# Designing a minibinder for an Elusimicrobiota peptidase domain protein

The target is a peptidase S24/S26A/S26B/S26C domain-containing protein from unclassified Elusimicrobiota, possibly a single domain of it.

Target sequence: MKVFRLEGSSMLPLFRPGQAVAVAPGRPGAGDCAVYVYGGRNLLHRVAEVCPGGAVFVDDAGRLEPHYVSWAEVRGTVLGGGPLAAGLPGLWYARLRRALYAANPFN

Starting binder: NKKKKKKYSKKGLKFIKEMKKIFKEFEKEEKNDTETVLKYMKKFKDLLKKYDGDVLKEVFPNMNFDSEDELEQMLDFFEELMKIFEEELQ

Predicted complex (target, then binder):
């Protein structure tokens, strides 16, 4: 079990900038949130798809393109964040939120 | 993506606005516990029931809302999730 301090606001309100999160070792499943290293920073985002060598990550706010992360860069599965932070509920929540913001009539 | 707001019907625009309001209210919450999540799931479910599948297909073209059966399946799934979360509060 490790603790990471997060940056960014793309997972609000489930996780806040500067929040310390507990991370369990092991690979996240689809819909789970995980901490991984990207550009020398610890990021927390959601697994959209599990692949043999890694996973495709998305942020709930839709600010980053979906991106592949190898398992070597994944630090583990996030504990906490409430019932929308994991599993199938998390997948539905993230899909709806991302799709809605992609349908922005003011963009 | 070259198509913008002029692609949406009046109902589609209203749905988008109301949905974004629910998410913005949720983003302001101090807590993300099961009780808070249920509060906003109920608001979302109630809003979905005010709109038919044609509006949902218009707003969410990348989701599997190709038929009324798929919309009903999504709503049924949402009901099951709410039951699970309500049981967690027990």
């Amino acid at each position: 079990m490790k603790v990471f301090r997060l940056e960014g606001s793309s997972m609000l309100p489930l996780f806040r900038p500067g929040q310390a999160v507990a991370v369990a070792p092991g690979r996240p499943g689809a819909g789970d949130c995980a901490v991984y290293v990207y550009g020398g920073r610890n990021l927390l985002h959601r697994v959209a798809e599990v692949c043999p060598g890694g996973a495709v990550f998305v942020d709930d706010a839709g600010r980053l393109e979906p991106h592949y992360v190898s398992w070597a860069e994944v630090r583990g599965t996030v504990l906490g964040g409430g019932p929308l932070a994991a599993g199938l509920p998390g997948l539905w929540y993230a899909r709806l939120r991302r799709a809605l913001y992609a349908a922005n009539p003011f963009n | 993506n070259k198509k913008k707001k002029k692609k949406y019907s009046k109902k589609g625009l209203k749905f988008i606005k109301e949905m974004k309001k629910i998410f913005k209210e949720f983003e302001k919450e101090e807590k993300n516990d099961t009780e808070t999540v249920l509060k906003y799931m109920k608001k979302f479910k109630d809003l979905l029931k005010k709109y038919d599948g044609d509006v949902l297909k218009e707003v969410f073209p990348n989701m599997n809302f190709d038929s009324e059966d798929e919309l009903e399946q999504m709503l049924d799934f949402f009901e099951e999730l709410m039951k699970i979360f309500e049981e967690e509060l027990q």

All structures here, and all verdicts on whether binding rises, falls or holds, are computed rather than measured.

## Trial 1: M63L

The binder's loop residue Met63 rests against target Trp92, Leu96 and Ala99. What is the predicted binding outcome of M63L?

Prediction: No meaningful shift. Leucine keeps Ala99 and trades the others for Arg95, apparently an even exchange. The starting design remains the incumbent, the best so far.

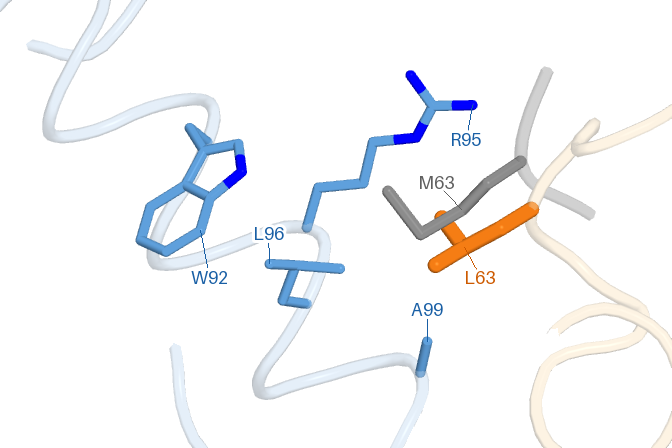
M63L beside Trp92, Arg95, Leu96 and Ala99, with the old side chain gray, the new one orange and target residues blue. Dashes in these pictures mark polar contacts in a single prediction; the discussion ignores those that don't recur across predictions.

## Trial 2: L81F

Leu81, in binder helix 4, touches target Pro89. Is the L81F variant predicted to bind more strongly than the incumbent?

Prediction: No, about equally. The larger ring also reaches target Leu88, without evident benefit, and Leu81 stays.

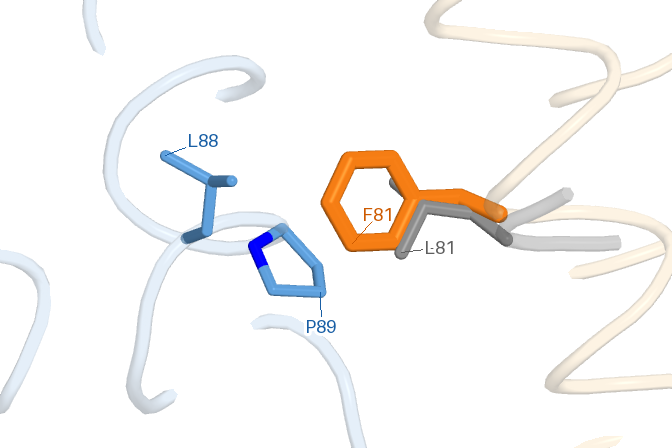
L81F with target Leu88 and Pro89.

## Trial 3: K24R

Lys24, in binder helix 1, only grazes target Tyr101. If we make K24R, do we lose predicted affinity?

Prediction: No, it is kept. Arginine preserves the charge and finds no lasting partner, suggesting a peripheral position. The swap is dropped.

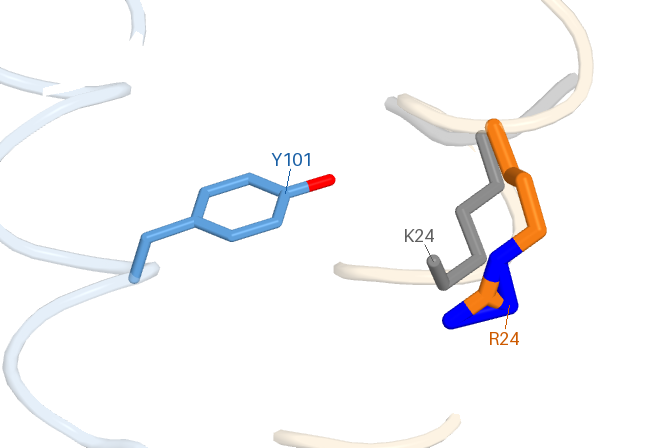
K24R with target Tyr101.

## Trial 4: D33F+F44Y

The binder's loop residue Asp33 brushes target Pro83, while Phe44 in helix 2 meets target Leu96. What does D33F+F44Y do to modelled binding?

Prediction: A reduction. Phe33 lies against target Gly81 and Gly82, Tyr44 shifts to target Tyr93, and binder Asn32 loses its hold on target Leu14. The bulky ring may disturb the loop, or the hydroxyl may suit its oily surroundings poorly. Neither swap can be blamed alone, and neither is kept.

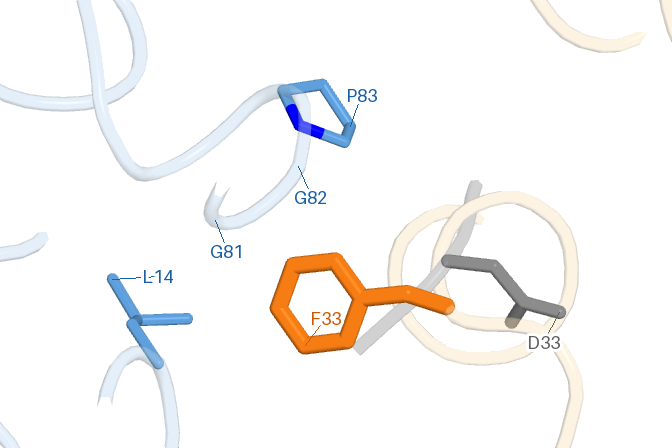
D33F with target Leu14, Gly81, Gly82 and Pro83.

## Trial 5: M63I

Binder Met63 still touches target Trp92, Leu96 and Ala99. Is M63I expected to make a stronger binder than the incumbent?

Prediction: No, an equivalent one. Isoleucine keeps the same partners, so this site seems to accept various aliphatic shapes. Met63 stays.

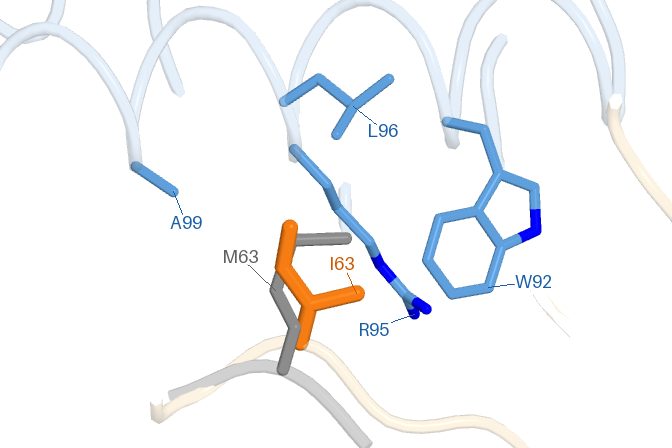
M63I with target Trp92, Arg95, Leu96 and Ala99.

## Trial 6: F78M

Phe78, in binder helix 4, has no consistent contact with the target. Does F78M cost predicted affinity?

Prediction: No, we gain it. Met78 reaches target Trp92, as does binder Met41, and binder Glu70 forms a salt bridge with target Arg95. Some contacts lapse, including that of binder Met63 with Trp92. Flexible methionine probably lets the binder settle around the tryptophan better than a rigid ring does. This variant becomes the incumbent.

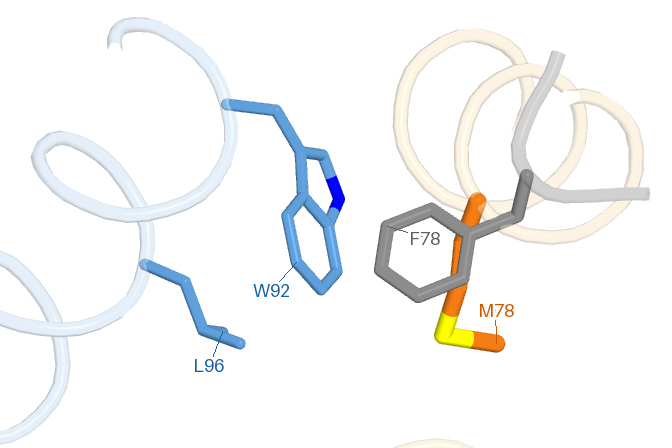
F78M with target Trp92 and Leu96.

## Trial 7: F26I

Phe26, in binder helix 1, contacts target Pro13, Leu84 and Tyr93. What is the computed outcome of F26I?

Prediction: A large reduction, with no reliable placement of the binder. The ring links residues from separate stretches of the target, a span that shorter, branched isoleucine probably cannot cover. Phe26 stays.

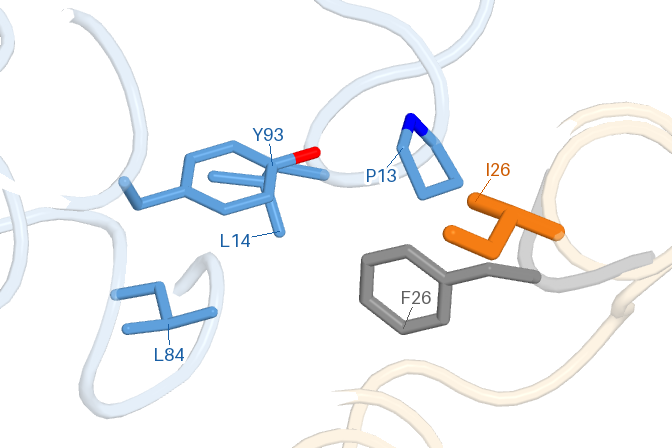
F26I with target Pro13, Leu14, Leu84 and Tyr93.

## Trial 8: F23I+E27Q

In binder helix 1, Phe23 lies against target Leu96, Arg97 and Leu100. Binder Glu27 touches target Leu12, makes a backbone hydrogen bond with Arg16 and forms a salt bridge with Arg97. Is F23I+E27Q predicted to outbind the incumbent?

Prediction: No, it is far weaker, and how it would dock is uncertain. Losing the broad ring, the negative charge or both could be responsible. Both swaps are discarded.

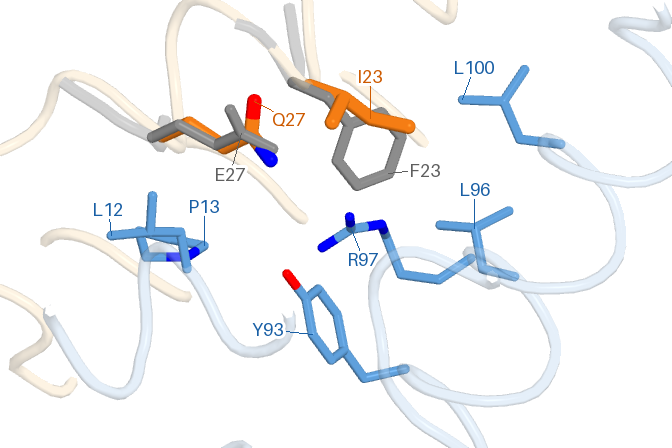
F23I+E27Q with target Leu12, Pro13, Tyr93, Leu96, Arg97 and Leu100.

## Trial 9: D33M

Binder Asp33 makes only glancing contact with target Pro83. If we make D33M, does modelled affinity fall?

Prediction: No, it holds. Methionine reaches target Pro13, Leu14 and Gly82, but binder Phe26 loses target Leu84 and the salt bridge from binder Glu70 disappears. Gains and losses may cancel, and Asp33 stays.

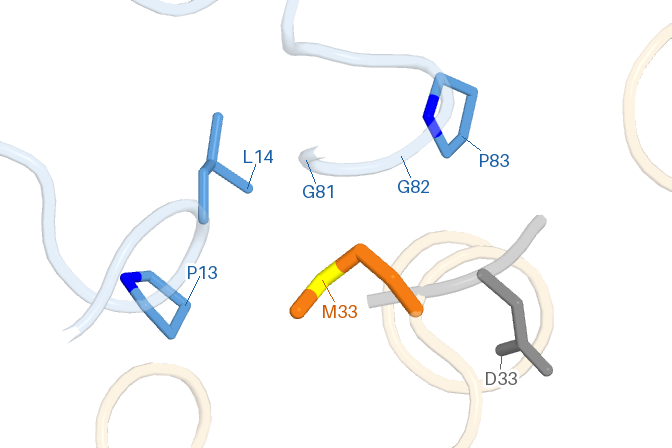
D33M with target Pro13, Leu14, Gly81, Gly82 and Pro83.

## Trial 10: N32I

The binder's loop residue Asn32 touches target Leu14 and Gly81 and hydrogen-bonds to their backbone. How does predicted binding respond to N32I?

Prediction: It improves. Isoleucine gives up those bonds and nestles against target Pro13 and Leu14. Covering this nonpolar patch seems worth more than asparagine's polar contacts. N32I joins F78M in the incumbent.

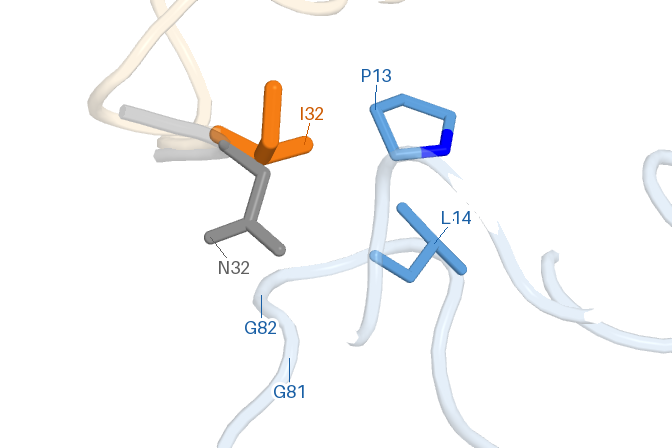
N32I with target Pro13, Leu14, Gly81 and Gly82.

## Trial 11: L81F

Binder Leu81 now touches target Trp92 as well as Pro89. In this setting, is L81F a stronger predicted binder than the incumbent?

Prediction: No, much weaker. The ring again adds target Leu88, but binder Met41 loses its contact with Trp92, and binder Met74 its backbone hydrogen bond there. The same swap is neutral in trial 2, so the closer fit around Trp92 since F78M may leave less room for it. Leu81 stays.

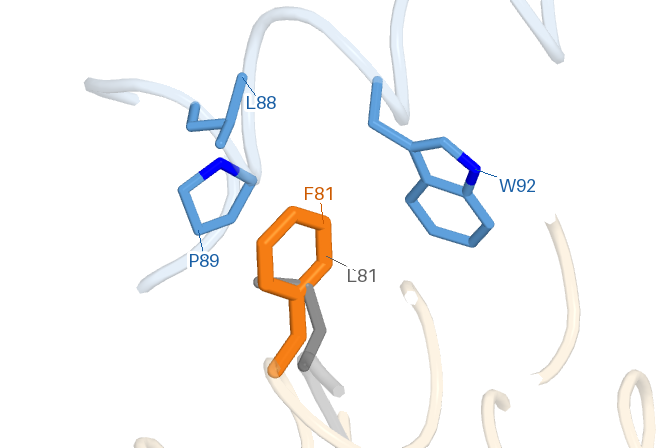
L81F with target Leu88, Pro89 and Trp92.

## Trial 12: E27Y

Binder Glu27 now touches target Pro13, while keeping its backbone bond with Arg16 and its salt bridge with Arg97. Do we lose expected affinity with E27Y?

Prediction: Yes, it falls sharply, and no dependable complex emerges. Tyrosine is bulky and uncharged. As in trial 8, the acid facing Arg97 is gone, which suggests that its charge matters. The swap is rejected.

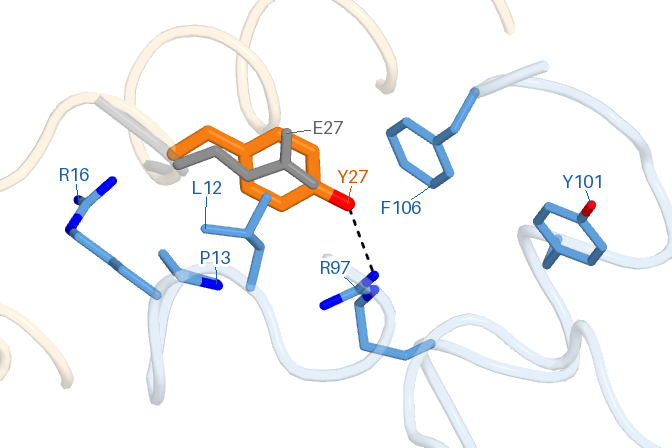
E27Y with target Leu12, Pro13, Arg16, Arg97, Tyr101 and Phe106.

## Trial 13: M63L

In the current incumbent, binder Met63 touches only target Ala99. What is the predicted outcome of M63L here?

Prediction: No real change. Leucine again contacts Ala99 and target Arg95, supporting the view that this position is tolerant. Met63 stays.

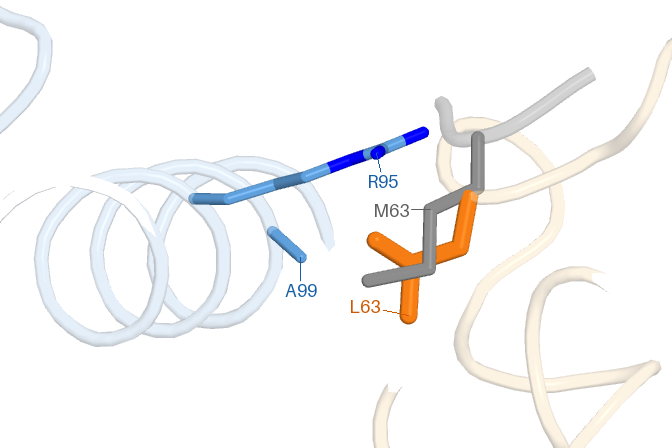
M63L with target Arg95 and Ala99.

## Trial 14: E87K

Glu87, in binder helix 4, has no regular partner on the target. Is the E87K variant computed to be stronger than the incumbent?

Prediction: No, equivalent. Lysine finds no partner either, so the reversed charge is probably too distant to matter. The swap is not kept.

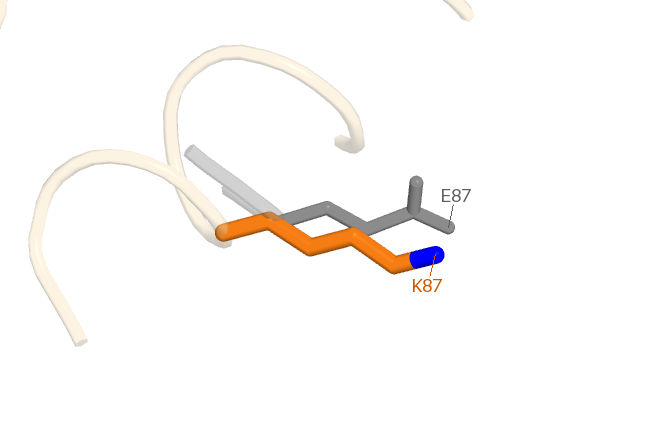
E87K, with no target residue near enough to draw.

## Trial 15: K4F

Lys4, in the loop that begins the binder, makes no sustained target contact. If we make K4F, do we lose predicted affinity?

Prediction: No, it is maintained. The ring merely skims target Asn107, likely burying little surface. The backbone bond between binder Met74 and target Trp92 lapses without apparent cost. Lys4 stays.

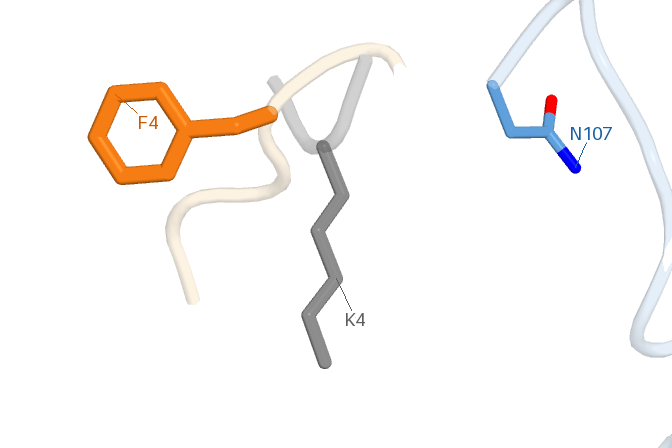
K4F with target Asn107.

## Trial 16: I16L

Ile16, in binder helix 1, sits against target Ala103 and Pro105. What is the modelled effect of I16L on binding?

Prediction: No meaningful shift. Leucine keeps Ala103 but loses Pro105, while binder Tyr8 gains a hydrogen bond to the Ala103 backbone. This edge of the interface appears to rearrange cheaply. Ile16 stays.

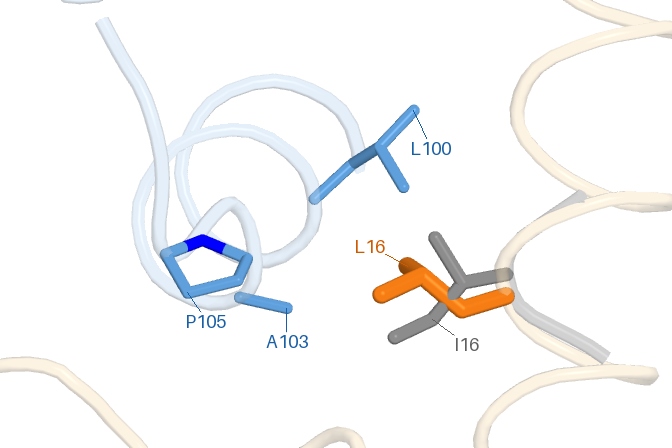
I16L with target Leu100, Ala103 and Pro105.

## Trial 17: E27D+I32T

Binder Glu27 engages target Pro13, Arg16 and Arg97, and binder Ile32 covers target Pro13 and Leu14. Is E27D+I32T a stronger predicted binder than the incumbent?

Prediction: Yes, stronger. The shorter Asp27 leaves Pro13 but keeps the Arg16 backbone bond and the Arg97 salt bridge. Thr32 retains Pro13 and Leu14 and hydrogen-bonds to the backbone of target Gly81, plausibly combining isoleucine's nonpolar fit with asparagine's bonding. Neither swap is tested alone, so the credit belongs to the pair, which enters the incumbent.

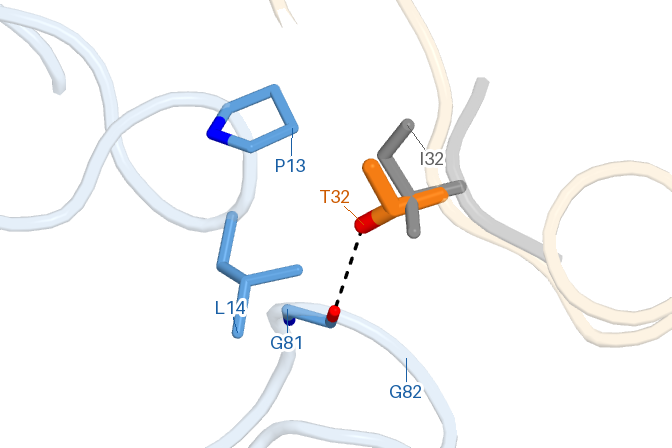
I32T with target Pro13, Leu14, Gly81 and Gly82.

## Trial 18: E30D

The binder's loop residue Glu30 has no stable contact with the target. Does E30D lower predicted affinity?

Prediction: Yes, affinity falls. Asp30 has no partner either, but binder Phe26 loses target Pro13 and Tyr93, and binder Asp27 loses its bond with target Arg16. Binder Lys31 moves against target Pro13 and Leu14. The shorter side chain may reshape the loop and displace its neighbors. Glu30 stays.

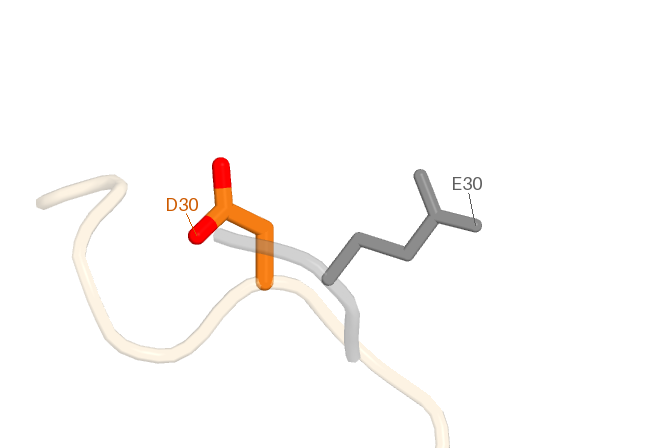
E30D, with the old binder overlaid on the new pose and no target residue near enough to draw.

## What this target wants

The best design carries E27D+N32T+F78M relative to the start. It is predicted to bind far better, with a confidently modelled interface.

Final binder: NKKKKKKYSKKGLKFIKEMKKIFKEFDKEEKTDTETVLKYMKKFKDLLKKYDGDVLKEVFPNMNFDSEDELEQMLDFMEELMKIFEEELQ

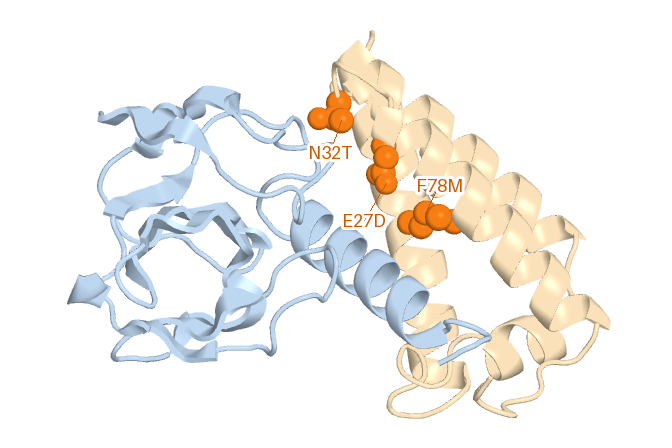
The final complex, with the target pale blue, the binder pale orange and the changed side chains as orange spheres.

The predictions favor nonpolar cover along the target's helical surface from Leu88 to Leu100. Binder Met41, Met74, Phe77, Met78 and Leu81 surround target Trp92, with flexible methionine preferred to phenylalanine at 78. Binder Phe23, Phe44 and Phe60 meet target Leu96, though Phe23 and Phe44 are only changed in paired swaps and Phe60 is untested.

Toward the target's loops, the predictions favor an aromatic ring at binder position 26, spanning target Pro13, Leu84 and Tyr93, and an acid at 27, facing target Arg97. Position 32 does best with a compact, branched side chain against target Pro13 and Leu14, ideally threonine when paired with Asp27. Position 63 accepts methionine, leucine or isoleucine, and the swaps at 4, 16, 24 and 87 make little difference.

The predictions argue against shrinking binder Phe26, removing the charge at 27, enlarging Leu81 once the surroundings of target Trp92 are filled, or shortening Glu30, which seems to matter without touching the target.